# Side-chain preferences of a nanobody against a DUF4919 protein

The chosen site on this DUF4919 domain-containing protein from Flavobacteriales poses a problem of mixed chemistry. Aromatic and aliphatic side chains, mostly on helices, lie beside loops rich in charged residues, so a binder has to cover greasy surface without leaving buried polar groups unpaired. Mutants of a 113-residue nanobody (VHH) were compared in turn with the best design so far, called the reference. All structures and effects came from computation, not from experiment.

Target sequence: MSENDKKLIPYFQSKDLKKSDYAEIIKISNASLKEFPLNLRVMNFLGYIYHLDGNEAMANKVSHNFYGLFSAIFSSGDGRDCKTGFHVISVSHEYVVMNMLELEIASQGLSGDCDYLSLPKDKYKLPGVYFNITKLKEKGFDF

Starting nanobody: DVQLQASGGGSVQAGGSLRLSCVASQNGFLNYIMGWYRQVPGSQRERVALISFDFAIYAGSVEGRFTISRDNAKNSIYLQMNNLKPEDSAVYYCRATRGPIYWGQGTQVTVSS

Predicted structure:
Amino acid sequence: MSENDKKLIPYFQSKDLKKSDYAEIIKISNASLKEFPLNLRVMNFLGYIYHLDGNEAMANKVSHNFYGLFSAIFSSGDGRDCKTGFHVISVSHEYVVMNMLELEIASQGLSGDCDYLSLPKDKYKLPGVYFNITKLKEKGFDF
Amino acid sequence: DVQLQASGGGSVQAGGSLRLSCVASQNGFLNYIMGWYRQVPGSQRERVALISFDFAIYAGSVEGRFTISRDNAKNSIYLQMNNLKPEDSAVYYCRATRGPIYWGQGTQVTVSS
Repeated sequence: MSENDKKLIPYFQSKDLKKSDYAEIIKISNASLKEFPLNLRVMNFLGYIYHLDGNEAMANKVSHNFYGLFSAIFSSGDGRDCKTGFHVISVSHEYVVMNMLELEIASQGLSGDCDYLSLPKDKYKLPGVYFNITKLKEKGFDF
Repeated sequence: DVQLQASGGGSVQAGGSLRLSCVASQNGFLNYIMGWYRQVPGSQRERVALISFDFAIYAGSVEGRFTISRDNAKNSIYLQMNNLKPEDSAVYYCRATRGPIYWGQGTQVTVSS
């Protein structure tokens, strides 16, 4: 986790974000995206902060990038089997997907070449979600 | 901020069907995780269904009977409720989230035996 990502943690968890925080959040978020351009969590948050700040042009621009990557993940499979698992380039993308769907994770493990995030049996008929990690070739990104 | 307008509730006999609709008032609808929740008096709201793009997840009690769908051109989600049971009677709320949570006004569903 980068230093910029560490600085964002209190803001991610805040229930009472202030207008006075927006400029600092935007600054840190843009620095974080320079280090990891495909950071879904930061993209989503930055888009939301631009929206709160009334900057709809930048909110839409960042959200377009987020939507593009998020939709590519969902179009890559159905998450129901290792062969049809959602394709991601980072474990952090798996957690963003589960968090955005409000899916509680019971356990995490490997199933062959796939990550498998199991769901609580008592809450869902769906037993879990499969992901396939595609590492970027030259840089070995492990986000 | 997003405003949500839910409609389509009503009274039906057990085994019947209803279709709920929820219209979002704001641009950027595509970036929200949308869903339906329901509540009976004296209980907490419970999740019925969520949808992101084409991926949907359902509560076990409704899976196979309810279908959530999304029409991005109309900024709308729907809940097709088939084979309704008396225990499905509740106030149904649509919800949007992109971090913060936004709720629509409830629409009553009543299923008589």

Residues are numbered sequentially along each chain, not by an antibody scheme, and all mutations are in the binder.

## CDR2 and the neighboring loops

The first mutant combined Phe55 to Val with Arg98 to Leu. In CDR2, Phe55 lay against the target's Phe74, Phe86 and Leu101, while Arg98 in CDR3 only grazed its Asn44 and Ser63. The predicted binding call was a loss. The mutant could not be placed reliably on the target. Valine is probably too short to fill the space of a phenyl ring, although the arginine may also have mattered.

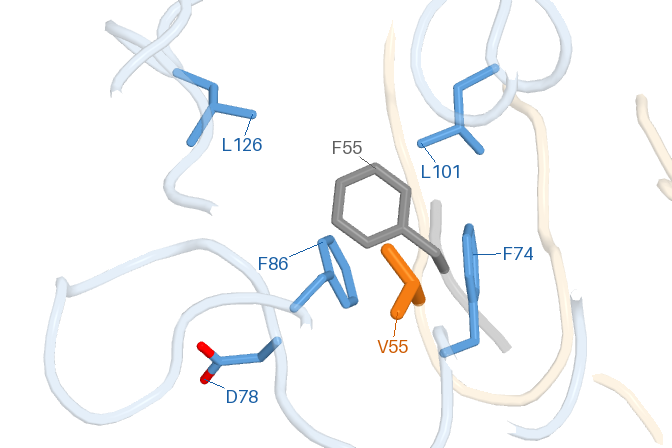
Phe55 to Val near target Phe74, Phe86 and Leu101, with the old side chain in gray, the new one in orange and target residues in blue. In every panel, a dashed line is a polar contact in that particular model; some don't hold up in repeat predictions, and the text doesn't count them.

Ser52 to Asn was paired with Phe53 to Gly. Both original residues touched target Phe74, and Phe53 also reached Phe70 and Ser71. Swapped into the reference, the pair impaired predicted binding. No dependable model of the complex emerged. Removing a ring and adding a polar amide plausibly left this aromatic helix face poorly covered.

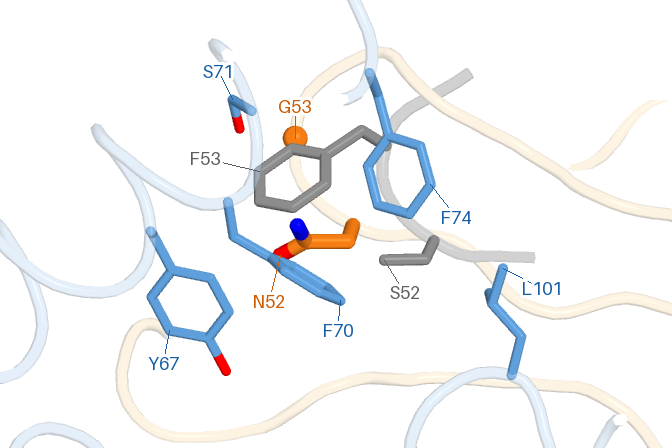
Ser52 to Asn and Phe53 to Gly beside target Phe70, Ser71 and Phe74.

Phe55 to Leu and Ile57 to Leu altered both the ring against target Phe74, Phe86 and Leu101 and the side chain against target Leu103, Tyr124 and Leu126. Together they gave a compromised predicted affinity. The binding orientation became uncertain. Since both replacements were hydrophobic, shape seemed to matter as well as greasiness.

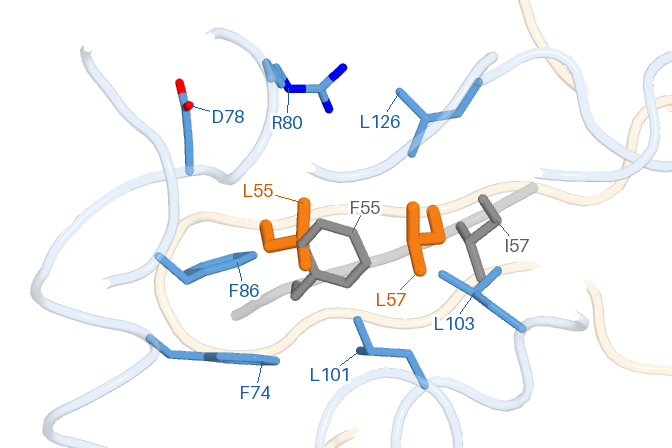
Phe55 to Leu and Ile57 to Leu among target Phe74, Phe86, Leu101, Leu103 and Leu126.

Another mutant carried Asn31 to His, Phe53 to Arg and Phe55 to Leu. Asn31 in CDR1 had brushed target Tyr67, and the phenylalanines had shared target Phe74. This sequence was predicted to bind more loosely. Its position on the target was unresolved, perhaps because a charged group and a smaller aliphatic one were poor substitutes for rings on a hydrophobic surface.

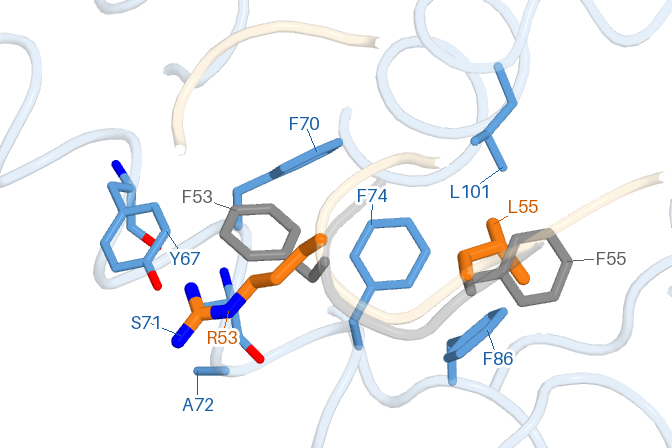
Phe53 to Arg and Phe55 to Leu, overlaid on the reference pose, near target Phe70, Phe74, Phe86 and Leu101.

Leu30 to Phe and Arg98 to Asp involved the periphery: Leu30 in CDR1 had no persistent target contact, and Arg98 only skimmed target Asn44 and Ser63. The computed call was a loss. No trustworthy complex was obtained, and such sparse original contacts did not explain why.

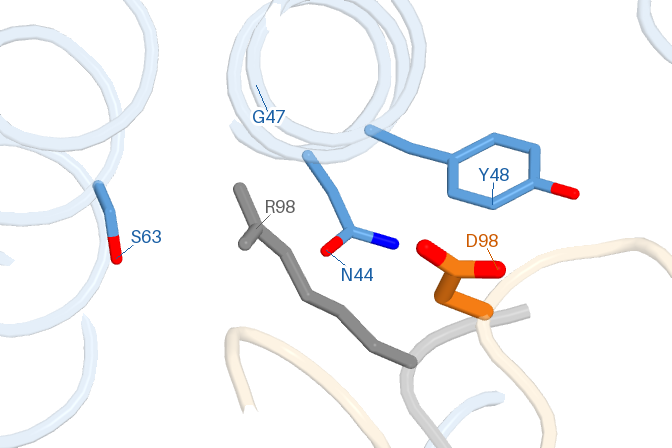
Arg98 to Asp near target Asn44, Tyr48 and Ser63.

Leu30 to Ile was combined with Phe55 to Leu, changing one residue clear of the target and one set against its Phe74, Phe86 and Leu101. In the reference, these mutations severely impaired predicted binding. The nanobody found no well-defined placement. Loss of the ring was the likelier cause, although it was not tested alone.

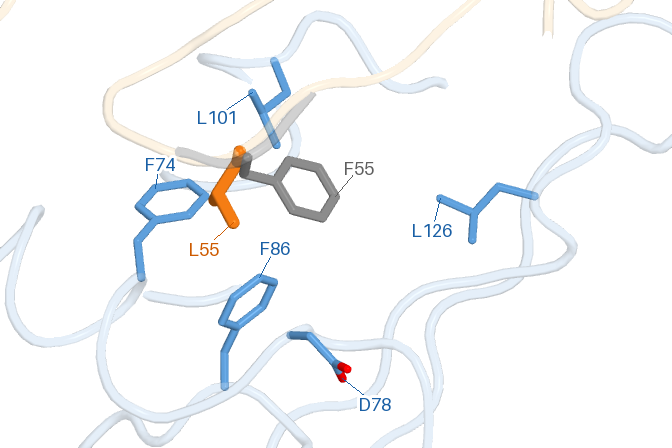
Phe55 to Leu, overlaid on the reference pose, near target Phe74, Phe86 and Leu101.

Leu30 to Glu, Ser52 to Tyr and Ile57 to Val were introduced together. Leu30 had no steady partner, Ser52 met only target Phe74, and Ile57 rested on target Leu103, Tyr124 and Leu126. Predicted affinity was greatly improved, and this mutant became the reference. Tyr52 spread across target Phe70, Ser71 and Phe74, Val57 kept only Leu103, and Glu30 stayed out of contact. The binder's Glu63 gained a hydrogen bond to the backbone of target Lys125, while its Arg47, Phe53 and Pro100 lost packing against target Tyr124, Phe70 and Tyr48, respectively. Broader aromatic coverage of the helix was a plausible explanation, but no mutation could be credited individually.

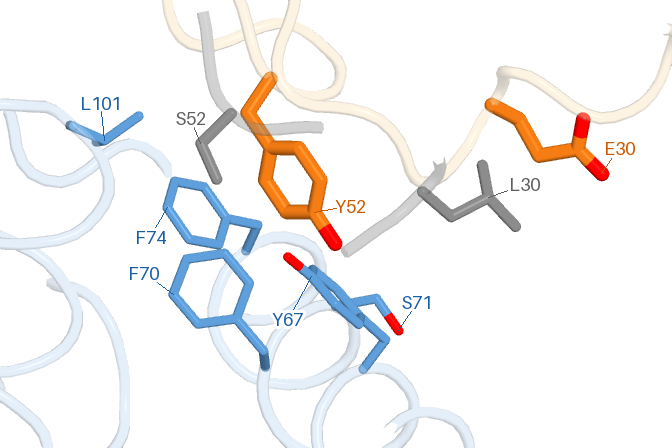
Ser52 to Tyr and Leu30 to Glu, shown with target Phe70, Ser71 and Phe74.

## The aromatic face and the CDR3 rim

Phe55 to Met accompanied Arg98 to Met. In this reference, Phe55 touched target Phe74, Arg80, Phe86 and Leu101, and Arg98 leaned on target Tyr67. The resulting sequence bound more loosely in the prediction. Met55 kept the hydrophobic partners but lost Arg80, and Met98 still met Tyr67. Flexible methionine may have reached the same neighbors without fitting them as closely as a rigid ring.

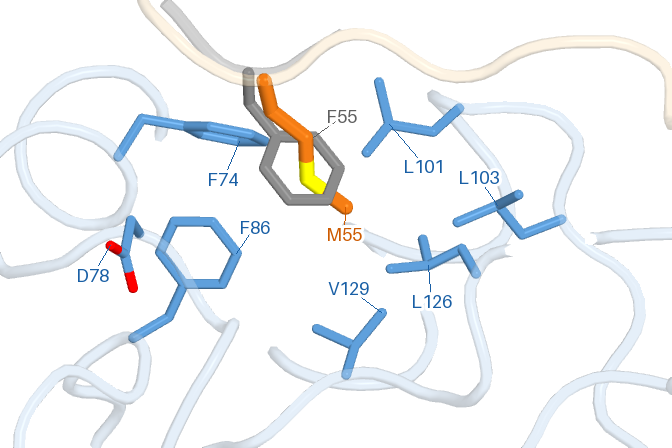
Phe55 to Met among target Phe74, Phe86 and Leu101.

Tyr52 to Met and Tyr58 to Arg replaced the ring on target Phe70, Ser71 and Phe74 and a ring that scarcely reached target Tyr124. The predicted call was a large loss. Met52 touched Tyr67, Phe70 and Phe74, and Arg58 remained marginal. The binder's Arg47 regained packing on target Tyr124 and its Arg98 backbone bonded to target Tyr67, but the hydrogen bond from binder Glu63 to target Lys125 disappeared. The new contacts apparently could not make up for that bond and the missing tyrosines.

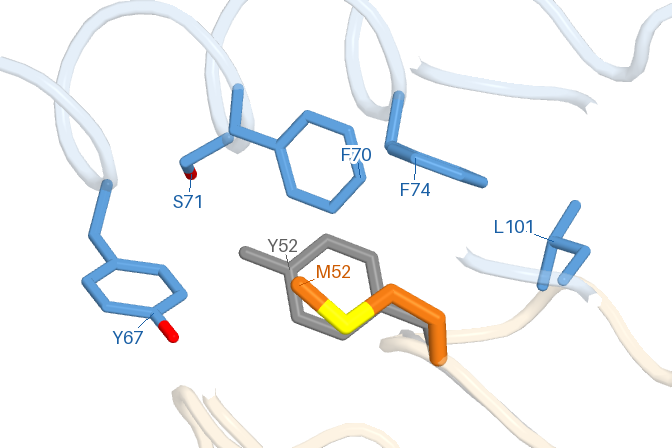
Tyr52 to Met beside target Tyr67, Phe70, Ser71 and Phe74.

## The flanks of the interface

Met34 to Ala in CDR1 and Ile101 to Thr in CDR3 changed binder residues with no lasting target contact. Swapped into the reference, they boosted predicted binding, and both were carried forward. Neither new residue engaged the target, but the backbone of binder Gly99 formed a hydrogen bond with target Tyr67. The effect was presumably indirect, perhaps through a shift in CDR3.

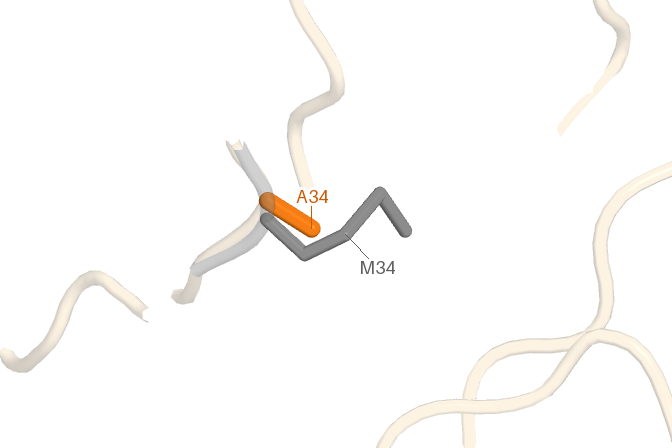
Met34 to Ala, with no target residue close enough to be drawn.

Leu50 to Phe and Ala56 to Ile both lay in CDR2. Leu50 had contacted target Leu101 and Glu102, and the Ala56 backbone was hydrogen-bonded to target Arg80. The pair gave an improved computed affinity and became part of the reference. Phe50 lay on target Leu101 and Leu103, and Ile56 preserved the backbone bond. Nearby packing shifted: binder Ile33 moved from target Phe70 to Leu101, Phe55 exchanged target Arg80 for Leu126, Val57 reached target Tyr124, and Phe53 left target Phe74. The larger side chains may have seated CDR2 more snugly against the target's leucines.

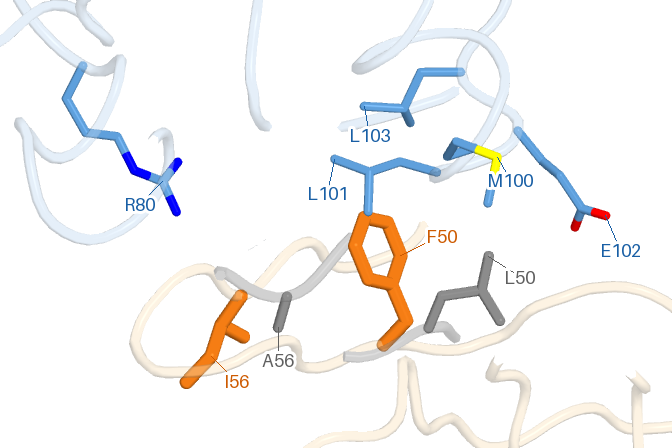
Leu50 to Phe and Ala56 to Ile near target Arg80, Leu101, Glu102 and Leu103.

Ile33 to Val, Arg95 to Lys and Gly99 to Glu were combined. Ile33 had rested on target Leu101, Arg95 formed a salt bridge with target Glu102, and Gly99 supplied the backbone bond to target Tyr67. This sequence was predicted to bind far more loosely. Val33 and Lys95 retained their partners, and binder Arg47 added a salt bridge to Glu102, but Glu99 lost the bond and only grazed target Tyr48 and Tyr67. CDR3 may need glycine's backbone freedom here, although the other mutations could have weakened contacts that survived.

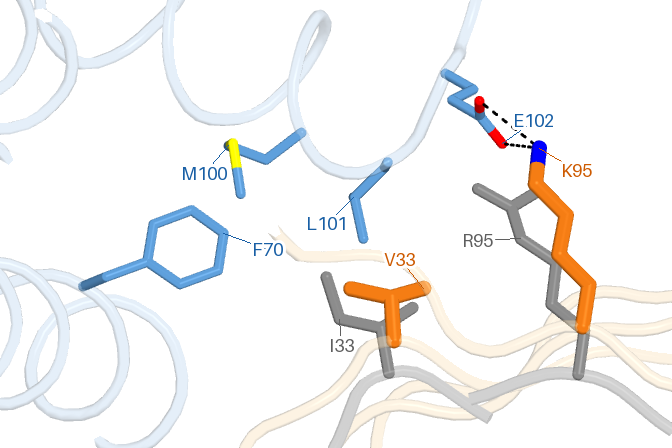
Ile33 to Val and Arg95 to Lys near target Met100, Leu101 and Glu102.

## Position 52 and its surroundings

Phe50 to Leu, Tyr52 to Arg and Phe55 to Leu replaced rings that together covered target Phe70, Ser71, Phe74, Phe86, Leu101, Leu103 and Leu126. The modelled call was a large loss. The complex could not be modelled with confidence. Leu50 had served in earlier references, so the charge at 52 and the smaller residue at 55 were the stronger suspects.

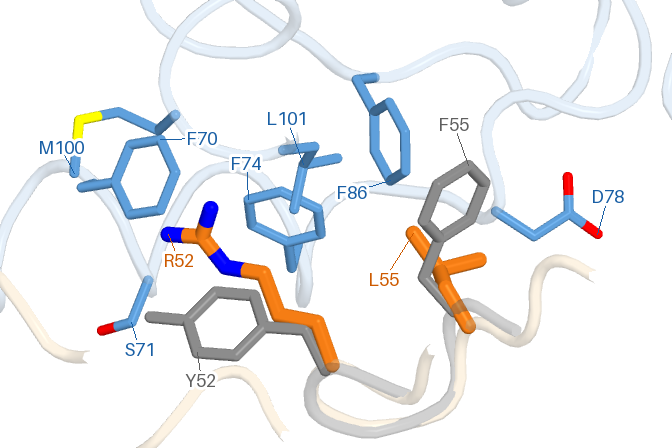
Tyr52 to Arg and Phe55 to Leu, overlaid on the reference pose, near target Phe70, Phe74, Phe86 and Leu101.

Tyr52 to Phe was paired with Phe55 to Leu. Tyr52 had spanned target Phe70, Ser71 and Phe74, and Phe55 had touched target Phe74, Phe86, Leu101 and Leu126. In the reference, the pair sharply impaired predicted binding. Phe52 traded Ser71 for Leu101 and binder Phe53 regained Phe74, while Leu55 held only Phe74. This suggested that leucine underfilled the site, though the missing tyrosine hydroxyl may have contributed.

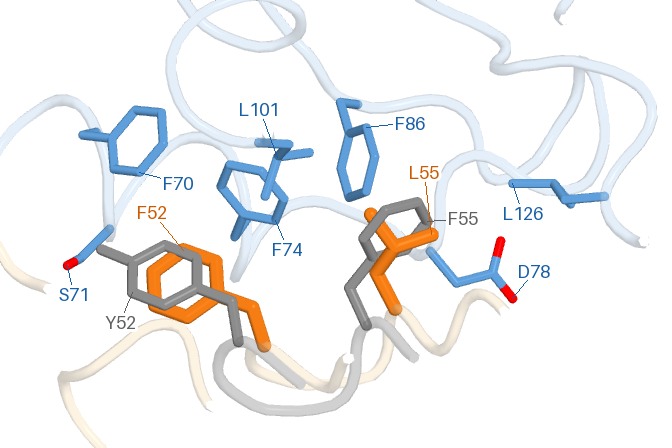
Tyr52 to Phe and Phe55 to Leu among target Phe70, Ser71, Phe74, Phe86 and Leu101.

Tyr52 to His, Tyr58 to His and Arg95 to Pro altered the ring on target Phe70, Ser71 and Phe74, a glancing contact with target Tyr124 and Lys125, and the salt bridge to target Glu102. Predicted affinity was heavily compromised. His52 lost Ser71, His58 stayed peripheral, and Pro95 made no stable contact, although binder Ile33 and Phe53 recovered target Phe70 and Phe74, respectively. Loss of the salt bridge was a likely cause, and proline may also have distorted the base of CDR3.

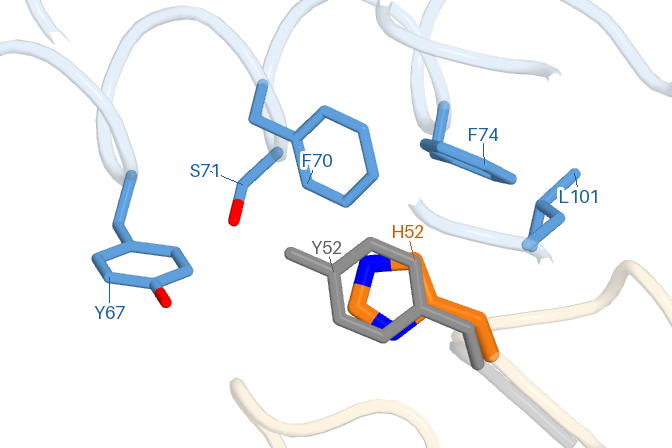
Tyr52 to His beside target Phe70, Ser71 and Phe74.

## What the target favors

The best design carried Leu30 to Glu, Met34 to Ala, Leu50 to Phe, Ser52 to Tyr, Ala56 to Ile, Ile57 to Val and Ile101 to Thr. It was predicted to bind far better than the starting nanobody, with a confidently modelled interface.

Final sequence: DVQLQASGGGSVQAGGSLRLSCVASQNGFENYIAGWYRQVPGSQRERVAFIYFDFIVYAGSVEGRFTISRDNAKNSIYLQMNNLKPEDSAVYYCRATRGPTYWGQGTQVTVSS

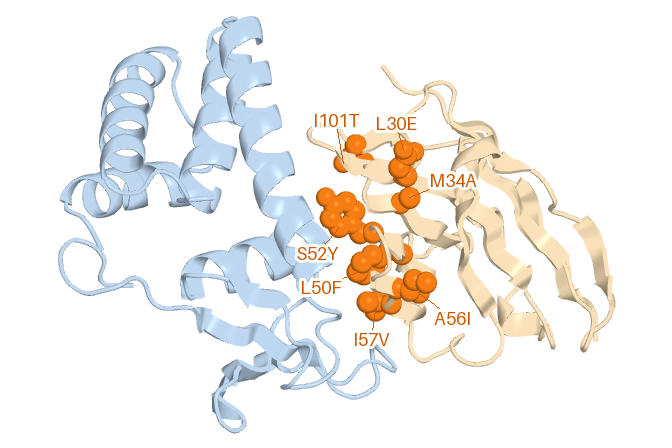
The final complex, with the target in pale blue, the binder in pale orange and side chains that differ from the start as orange spheres.

Because mutations came in groups, the preferences at individual positions are inferences. The predictions favored an aromatic CDR2: Tyr52 across target Phe70, Ser71 and Phe74, Phe55 against target Phe74, Phe86, Leu101 and Leu126, and Phe50 on target Leu101 and Leu103. The binder's Ile33, Phe53 and Val57 completed this hydrophobic surface.

Around it, the favored design paired binder Arg95 with target Glu102, used Arg47 for hydrogen bonds to target Tyr124 and the backbone of Leu101 and Glu102, and laid Arg98 on target Tyr67. Backbone groups of binder Ile56, Gly60 and Gly99 bonded to target Arg80, Lys123 and Tyr67, respectively.

The predictions argued against aliphatic replacements for Phe55, against exchanging Tyr52 even for another ring, against glycine or arginine at 53, and against disturbing Arg95, Arg98 or Gly99.